Mutating a nanobody against an aminoglycoside adenylyltransferase

The target, an aminoglycoside adenylyltransferase from the Patescibacteria group: MTVNKYTRQLEDLALRIAKAAKESKKDYFIGGGLAIDFFYGQITRNHHDIDFHPILEDTVWWIEWFKSRGYKVTNRLDPKFPETWRVYNFEGEAIIDMWPLQQENGVLLINCEGKYVDAGRYWKETKLVDYKKVDIRIENPQRVLEQKTRHASQSQKYRRVDLHDFKLLGKEPK

The starting nanobody: QVQLQESGGGLVQPGGSLRLSCAASGTDFSSALMGWYRQAPGKERELVASINSNNYEYYAESVEGRFTISRDNVKNTLYLQMNSLKPEDTAMYYCRDIWSNSWGQGTQVTVSS

Predicted structure:
């Protein structure tokens, strides 16, 4: 599979996020399908966006970081998850889904309809991987697959890209 | 502690074949997600092929149809059969236990007339 220019843009931006976070001592992780590819050490398919999870208290810092580099940042206006954002490139493509998480007692929380609830993720399960000589913190690939299973249960089908990721990691979807 | 040892590299003419082996110890090999990677001088290390515990095989586009990954869970050995070799296949080849992020020392493959 030929990796397209858009996916290379996502890869490059993820590397720049990782560098910025390290320089500024900001905790974060990359989730979704890109986390699996960073774990593998190679982009194995095309991707739609970066799933970005900064720590909730750093949200404004990241919004300004993106804006200062020419990106447009908007609230997703999701009625269930009000503290979530999209980042758009110059072409108007939504290249980042930014879902900040609050850390409390080893558990990561998300604001759901005004209440902080368990996001089903744990900071200590994230992994630091060396990808193209950049240290990138990623979500545990098993947790990423669990999220894809929950999505498929809600939509009653697996996406083709999710089936690819299951096969790579030795898991069988229904 | 996972230990991986590659062998089988060498010098071969274009169009030739080689079979790489990777002996694994210190891991539950039958459950492992294993991969072959390669690095040519001045280039980044890249995935060549991987095989999971269910024997699902993944290949980089550049080698699909020419290379075959396989595993022997009795001998705890990973293989890479390389056919129709090209000069651009010249690289150091590495075995990896992907989940544990353990790497072998590598074996050199050189394809040259």
């Amino acid at each position: 599979m030929t990796v397209n220019k858009y996916t290379r843009q996502l890869e490059d931006l993820a590397l720049r996020i990782a560098k910025a976070a390290k320089e500024s001592k900001k905790d974060y992780f990359i989730g979704g399908g890109l986390a699996i590819d960073f774990f593998y050490g190679q982009i194995t398919r095309n991707h739609h966006d970066i799933d970005f999870h900064p720590i909730l208290e750093d949200t404004v810092w990241w919004i300004e970081w993106f804006k200062s580099r020419g990106y447009k940042v908007t609230n997703r206006l999701d009625p269930k998850f009000p503290e979530t954002w999209r980042v758009y490139n110059f072409e108007g493509e939504a290249i980042i889904d930014m879902w900040p998480l609050q850390q409390e007692n080893g558990v990561l929380l998300i604001n759901c309809e005004g209440k902080y609830v368990d996001a089903g993720r744990y900071w200590k399960e994230t992994k630091l991987v060396d990808y193209k000589k950049v240290d990138i913190r990623i979500e545990n690939p098993q947790r990423v697959l669990e999220q894809k299973t929950r999505h498929a249960s809600q939509s009653q089908k697996y996406r083709r890209v999710d089936l690819h990721d299951f096969k790579l990691l030795g898991k069988e979807p229904k | 502690q996972v230990q991986l040892q590659e062998s089988g590299g060498g010098l071969v003419q274009p169009g030739g074949s080689l079979r790489l082996s990777c002996a694994a110890s210190g891991t539950d090999f039958s459950s492992a997600l294993m991969g072959w990677y390669r690095q040519a001088p001045g280039k980044e290390r890249e995935l060549v092929a991987s095989i999971n515990s269910n024997n699902y095989e993944y290949y980089a586009e550049s080698v699909e149809g020419r290379f075959t990954i396989s595993r022997d869970n009795v001998k705890n050995t990973l293989y890479l059969q390389m056919n129709s070799l090209k000069p651009e296949d010249t690289a150091m080849y590495y075995c990896r236990d992907i989940w544990s992020n353990s790497w072998g020392q590598g074996t050199q493959v050189t394809v040259s007339s």

Residues are numbered sequentially along each chain, without an antibody numbering scheme. All structures and effects described here come from a prediction model and may not reflect real binding.

The site combines the target's helical residues Phe39 and Tyr40, Pro141 and Gln142, and His164 and Lys167 to Leu169 with neighboring loops. The nanobody meets it with its three binding loops, CDR1 to CDR3, and part of its framework. Framework Tyr37 hydrogen-bonds to the backbone of target Tyr40, Leu47 lies against target Tyr40 and Gln42, and Ile98 of CDR3 touches target Phe39 and Tyr40. Each candidate is made from the running best, initially the starting nanobody, and compared with it.

The first candidate is Ser53→Asn, in CDR2. No effect on affinity is expected. Serine has no steady contact with the target, and the longer asparagine only grazes target Gly170, apparently too lightly to matter. The mutation is not kept.

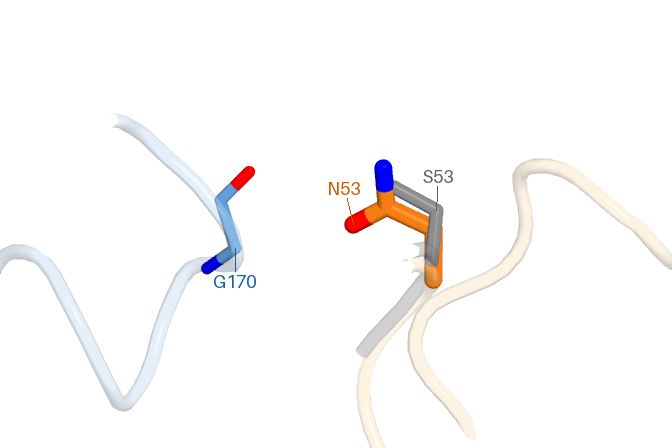
Ser53→Asn beside target Gly170, with the old side chain gray, the new one orange and target residues blue. Dashes in these pictures mark polar contacts in a single prediction; the description keeps to bonds found in a majority of the models.

Next comes Trp99→Gln, in CDR3. In simulations of the complex, this variant is predicted to bind far less favorably than the running best. Tryptophan rests against target Phe39, Pro141, Gln142 and Leu169, a largely nonpolar patch. With glutamine the model cannot place the nanobody reliably, probably because a slim polar chain cannot cover that patch as the broad indole ring does.

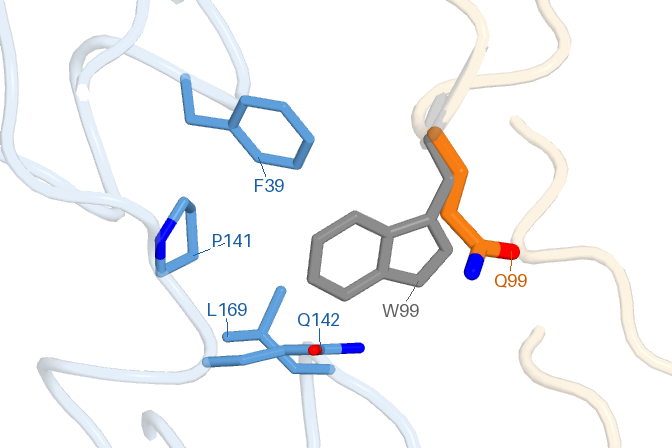
Trp99→Gln overlaid on the earlier pose, with target Phe39, Pro141, Gln142 and Leu169.

The Ser50→Asn variant, altered in CDR2, is predicted to underperform the running best. Serine lies against target Tyr40 and hydrogen-bonds to it. Asparagine can also form hydrogen bonds, yet it leaves the binding arrangement uncertain, which suggests that its larger amide does not fit the space.

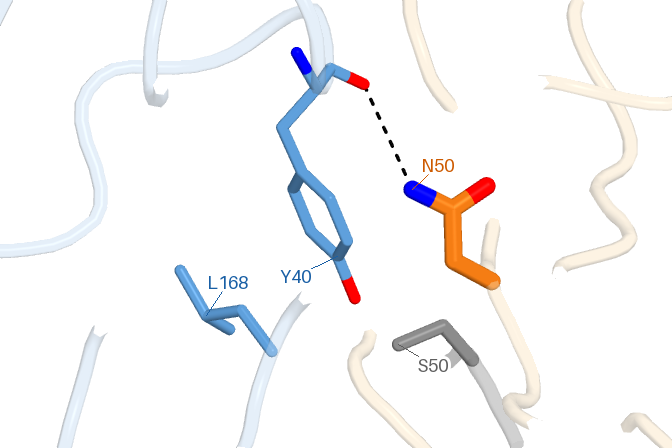
Ser50→Asn with target Tyr40 and Leu168.

With Leu33→Trp + Trp99→Met, in CDR1 and CDR3, the nanobody is expected to bind much more loosely. Leu33 touches target Tyr40 and Leu169, so both original residues share Leu169 as a partner. The variant finds no dependable position. Added bulk at 33 or the missing ring at 99 could be responsible, and the pair does not separate them.

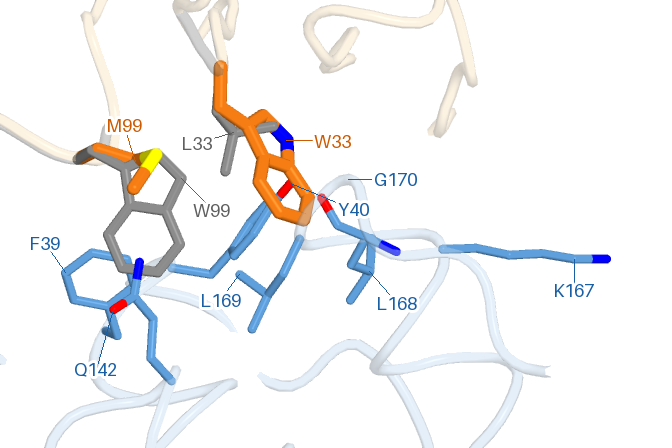
Leu33→Trp + Trp99→Met overlaid on the earlier pose, with target residues including Phe39, Tyr40 and Leu169.

For Ser50→Val, the predicted effect on affinity is strongly detrimental. Valine is branched and lacks the hydroxyl that bonds to target Tyr40, and no convincing complex emerges. Taken with the asparagine result, this suggests that position 50 needs both small size and a polar group.

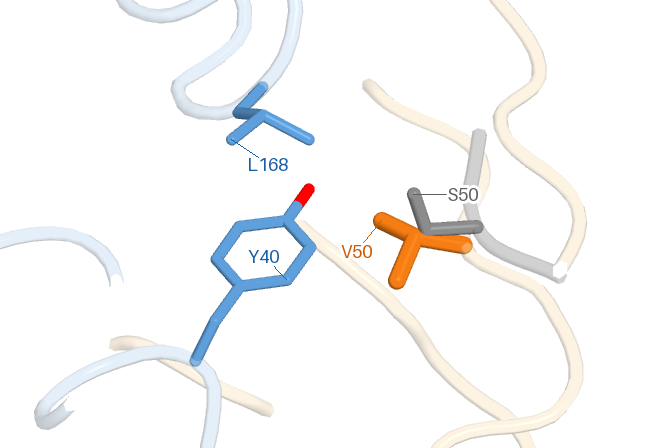
Ser50→Val with target Tyr40 and Leu168.

In the modelled complex, the Leu33→Met variant is expected to bind far less favorably than the running best. Methionine is nonpolar, like the leucine that meets target Tyr40 and Leu169, but the model no longer settles on an arrangement. Shape seems to matter here, and the longer, more flexible chain may be hard to accommodate.

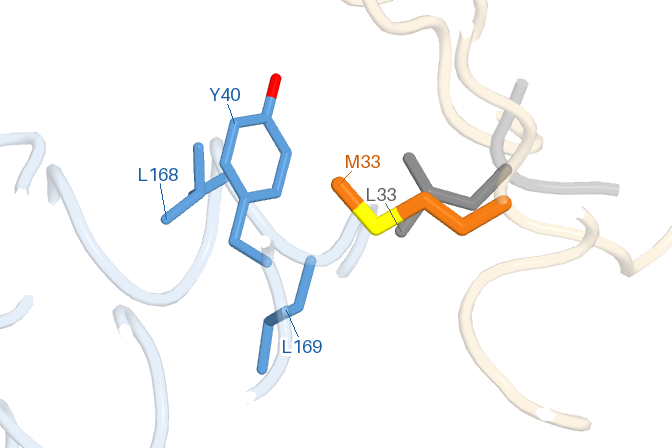
Leu33→Met with target Tyr40, Leu168 and Leu169.

The modelled binding of Asn54→Tyr, in CDR2, parallels that of the running best. Asparagine only brushes target Gly170 and Glu172, whereas tyrosine lies against both and hydrogen-bonds to the backbone of target Lys171. The added contacts bring no clear gain, perhaps because they compete with water at the edge of the site. The starting nanobody remains the running best.

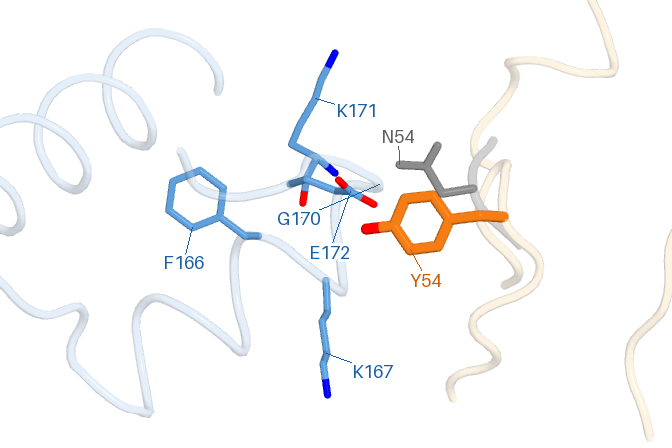
Asn54→Tyr with target residues including Gly170, Lys171 and Glu172.

Given Tyr58→Asp + Arg96→Phe, in CDR2 and CDR3, the nanobody is predicted to bind much more loosely. Tyr58 touches target Thr44, His164 and Leu168 and hydrogen-bonds to the Thr44 backbone, while Arg96 bonds to the backbone of target Phe39 and Tyr40. Aspartate puts a charge in place of a ring, and phenylalanine has no side-chain hydrogen-bond donor. Either change could explain why the complex becomes ill defined.

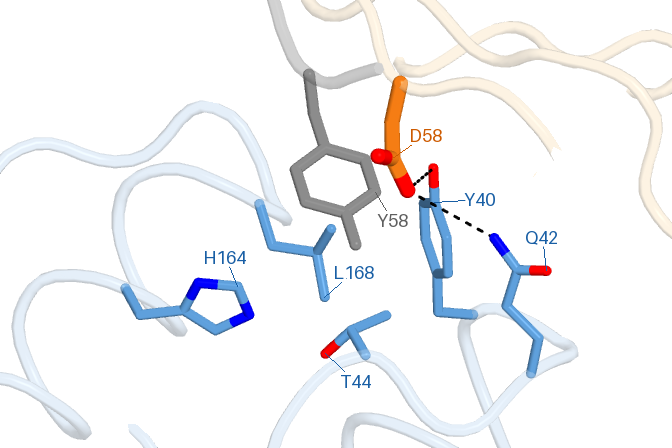
The Tyr58→Asp mutation with target residues including Thr44, His164 and Leu168.

For Tyr58→Phe, the expected effect on affinity is beneficial. Removing the hydroxyl removes the bond to the backbone of target Thr44, and the His164 contact fades, but the ring still rests on target Thr44 and Leu168. Elsewhere, the nanobody's Trp99 trades target Gln142 for Lys171. A partly buried hydroxyl must give up its water, and its hydrogen bond may not repay that cost. This candidate becomes the running best.

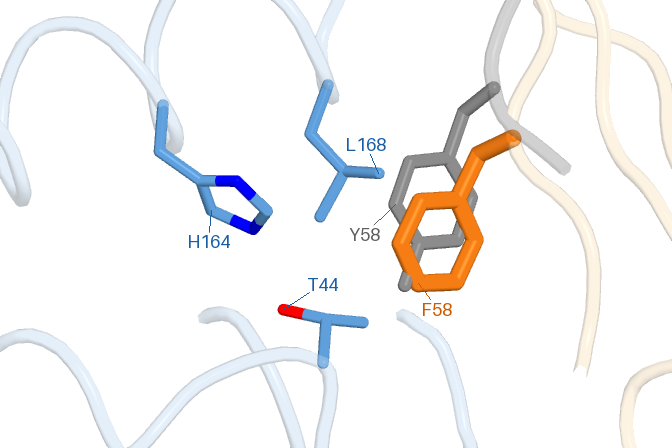
Tyr58→Phe with target Thr44, His164 and Leu168.

Ser50→Asn is now tried alongside Phe58. In simulations, it is predicted to bind far less favorably than the running best. Once again, replacing the serine that bonds to target Tyr40 leaves the nanobody without a reliable placement, so the apparent need for a small hydroxyl side chain holds in both backgrounds.

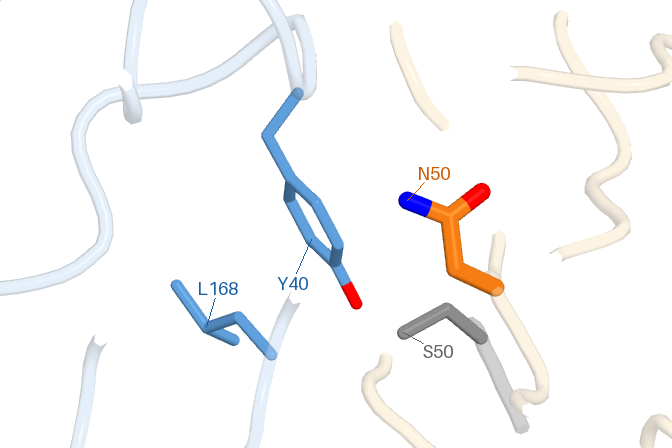
Ser50→Asn shown with target Tyr40 and Leu168.

The Asn52→Asp + Arg96→Lys variant, altered in CDR2 and CDR3, is predicted to fall well short of the running best. Asn52 touches target Gly170 and hydrogen-bonds to the backbone of target Lys167. Aspartate cannot donate such a bond, and lysine keeps arginine's charge but lacks the forked group suited to bridging target Phe39 and Tyr40. The model finds no clear complex, and neither mutation can be singled out.

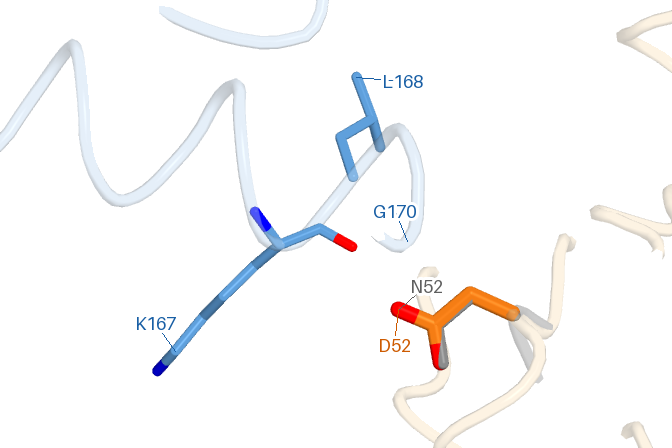
The Asn52→Asp mutation overlaid on the earlier pose, with target Lys167, Leu168 and Gly170.

With Trp99→Asp, the nanobody is expected to bind much more loosely. In the running best, tryptophan touches target Phe39, Pro141, Leu169 and Lys171 and hydrogen-bonds to the Leu169 backbone. A short, charged side chain is a poor match for so much nonpolar surface, which may be why the placement becomes uncertain despite the nearby lysine.

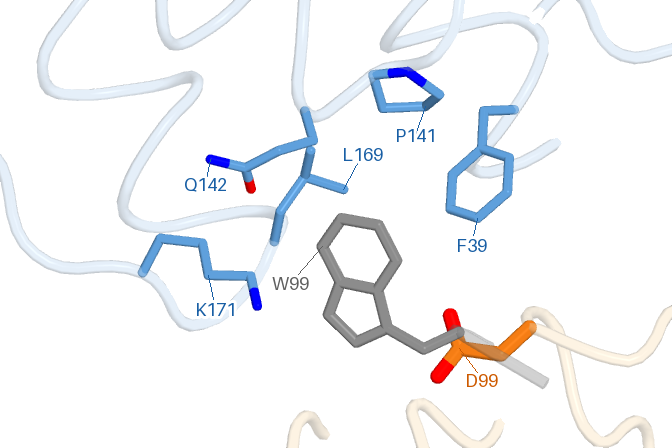
Trp99→Asp with target Phe39, Pro141, Gln142, Leu169 and Lys171.

For Asn54→Met + Arg96→Lys, the predicted effect on affinity is strongly detrimental, and no trustworthy arrangement is found. Asn54 has only a glancing contact with target Gly170 and Glu172, and tyrosine was tolerated there. Suspicion therefore falls on the loss of Arg96 and its bonds to the target backbone, although neither mutation is tested alone.

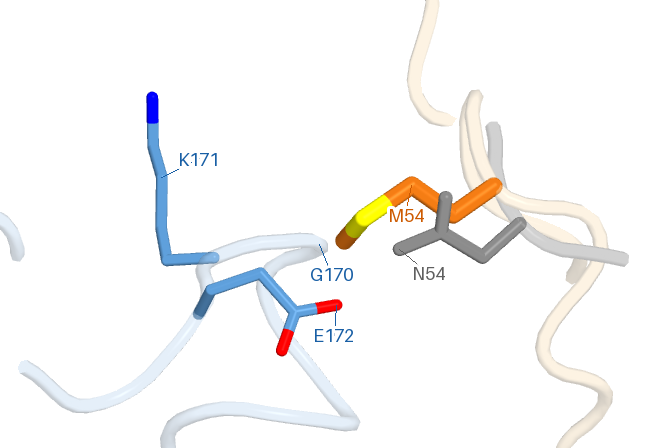
The Asn54→Met mutation with target Gly170, Lys171 and Glu172.

The Trp99→Ile variant is computed to bind far less favorably than the running best. Isoleucine is hydrophobic, but it has neither the breadth to span target Phe39, Pro141 and Leu169 nor the ring NH that can bond to a backbone oxygen. The complex again goes unresolved, suggesting that nonpolar character alone is insufficient.

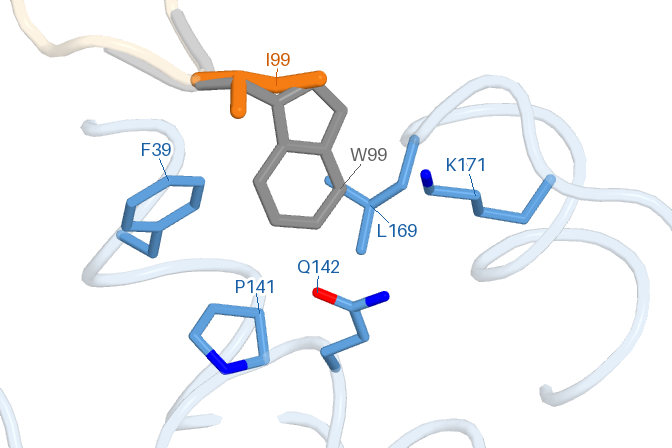
Trp99→Ile overlaid on the earlier pose, with target residues including Phe39, Pro141 and Leu169.

The Leu33→Val variant is predicted to outperform the running best by a wide margin. Valine keeps leucine's contact with target Leu169 while being a carbon shorter. Elsewhere on the nanobody, Asn52 gains a hydrogen bond to target Glu172, and Trp99 regains target Gln142. A compact side chain may let the surrounding loops seat better, which would also fit the poor result with methionine. This candidate becomes the running best, carrying Val33 and Phe58.

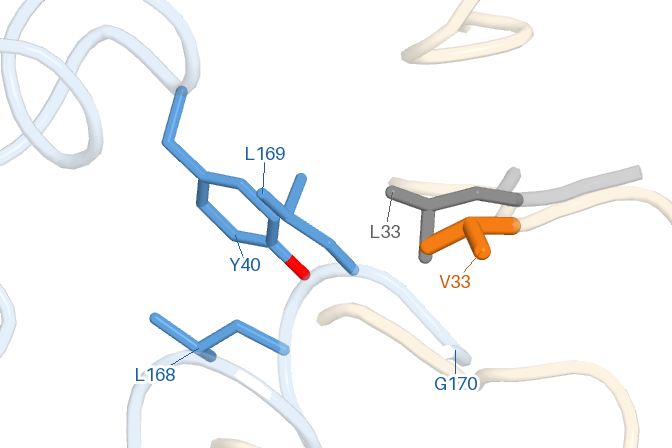
Leu33→Val with target Tyr40, Leu168, Leu169 and Gly170.

With the reversion Phe58→Tyr, the nanobody is expected to bind more loosely. Both rings touch target Thr44, His164 and Leu168. Tyrosine restores the bond to the Thr44 backbone, while the nanobody's Asn52 loses its bond to target Glu172. Phenylalanine is thus favored in both backgrounds and stays: an extra hydrogen bond at one position need not improve the whole interface.

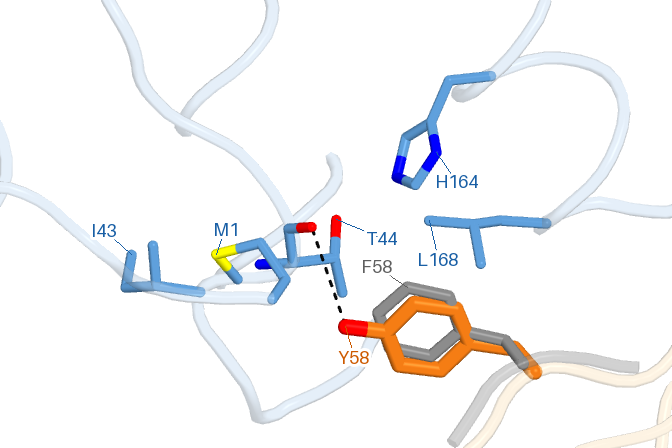
Phe58→Tyr with target residues including Thr44, His164 and Leu168.

For Asn52→Tyr, the expected effect on affinity is strongly detrimental. Asparagine sits against target Gly170 and bonds to both the Lys167 backbone and Glu172. With tyrosine the model cannot position the nanobody with any certainty, plausibly because the ring crowds this spot and cannot reproduce the amide's bonds.

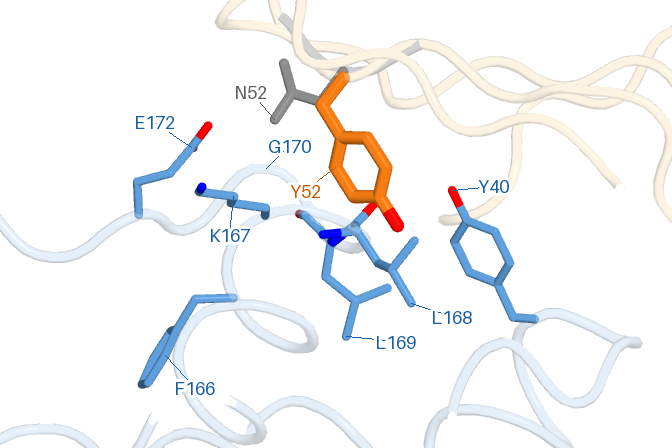
Asn52→Tyr overlaid on the earlier pose, with target residues including Lys167, Gly170 and Glu172.

In simulations, the Ser53→Asn + Tyr56→Trp variant, with both mutations in CDR2, is predicted to bind more favorably than the running best. Where serine only skimmed target Gly170, asparagine lies against it and bonds to its backbone. Tryptophan keeps tyrosine's contact with target Lys167 and extends to Leu168, although the nanobody's Asn52 loses its bond to target Glu172. Ser53→Asn alone was neutral in the starting background and Tyr56→Trp is never tested alone, so the credit belongs to the pair. Both mutations are kept.

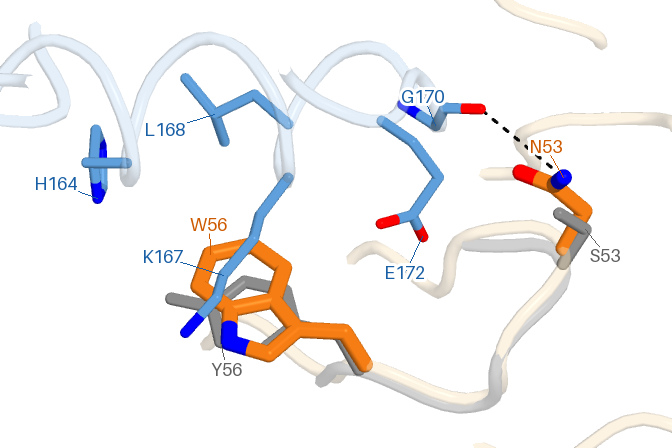
Ser53→Asn + Tyr56→Trp with target residues including Lys167, Leu168 and Gly170.

This candidate is the best overall. It carries Leu33→Val + Ser53→Asn + Tyr56→Trp + Tyr58→Phe, has a confidently modelled interface, and is predicted to bind far better than the starting nanobody.

Its sequence: QVQLQESGGGLVQPGGSLRLSCAASGTDFSSAVMGWYRQAPGKERELVASINNNNWEFYAESVEGRFTISRDNVKNTLYLQMNSLKPEDTAMYYCRDIWSNSWGQGTQVTVSS

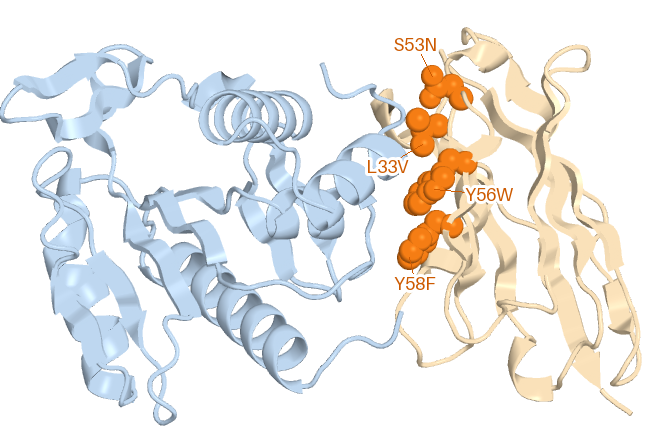
The whole final complex, with the target pale blue, the nanobody pale orange and the side chains that differ from the start as orange spheres.

The predictions favor a binder that covers the target's nonpolar surface around Phe39, Tyr40, Leu168 and Leu169 with closely fitting side chains. They favor tryptophan at binder position 99, across target Phe39, Pro141 and Leu169, and a compact valine at 33, beside target Leu169. At 58 they prefer phenylalanine, a ring without a hydroxyl, against target Thr44, His164 and Leu168.

Among the binder's polar residues, they favor a small serine at 50 for target Tyr40 and asparagine at 52 for the backbone of target Lys167. Arg96, which bonds to the backbone of target Phe39 and Tyr40, appears worth keeping, though it is only ever changed in pairs. Asn53 and Trp56 are favored together along target Lys167, Leu168 and Gly170, while position 54 accepts tyrosine without gain. The predictions argue against smaller side chains at 99, long ones at 33, anything bulkier than serine at 50, a ring at 52, and judging a mutation by its added contacts alone.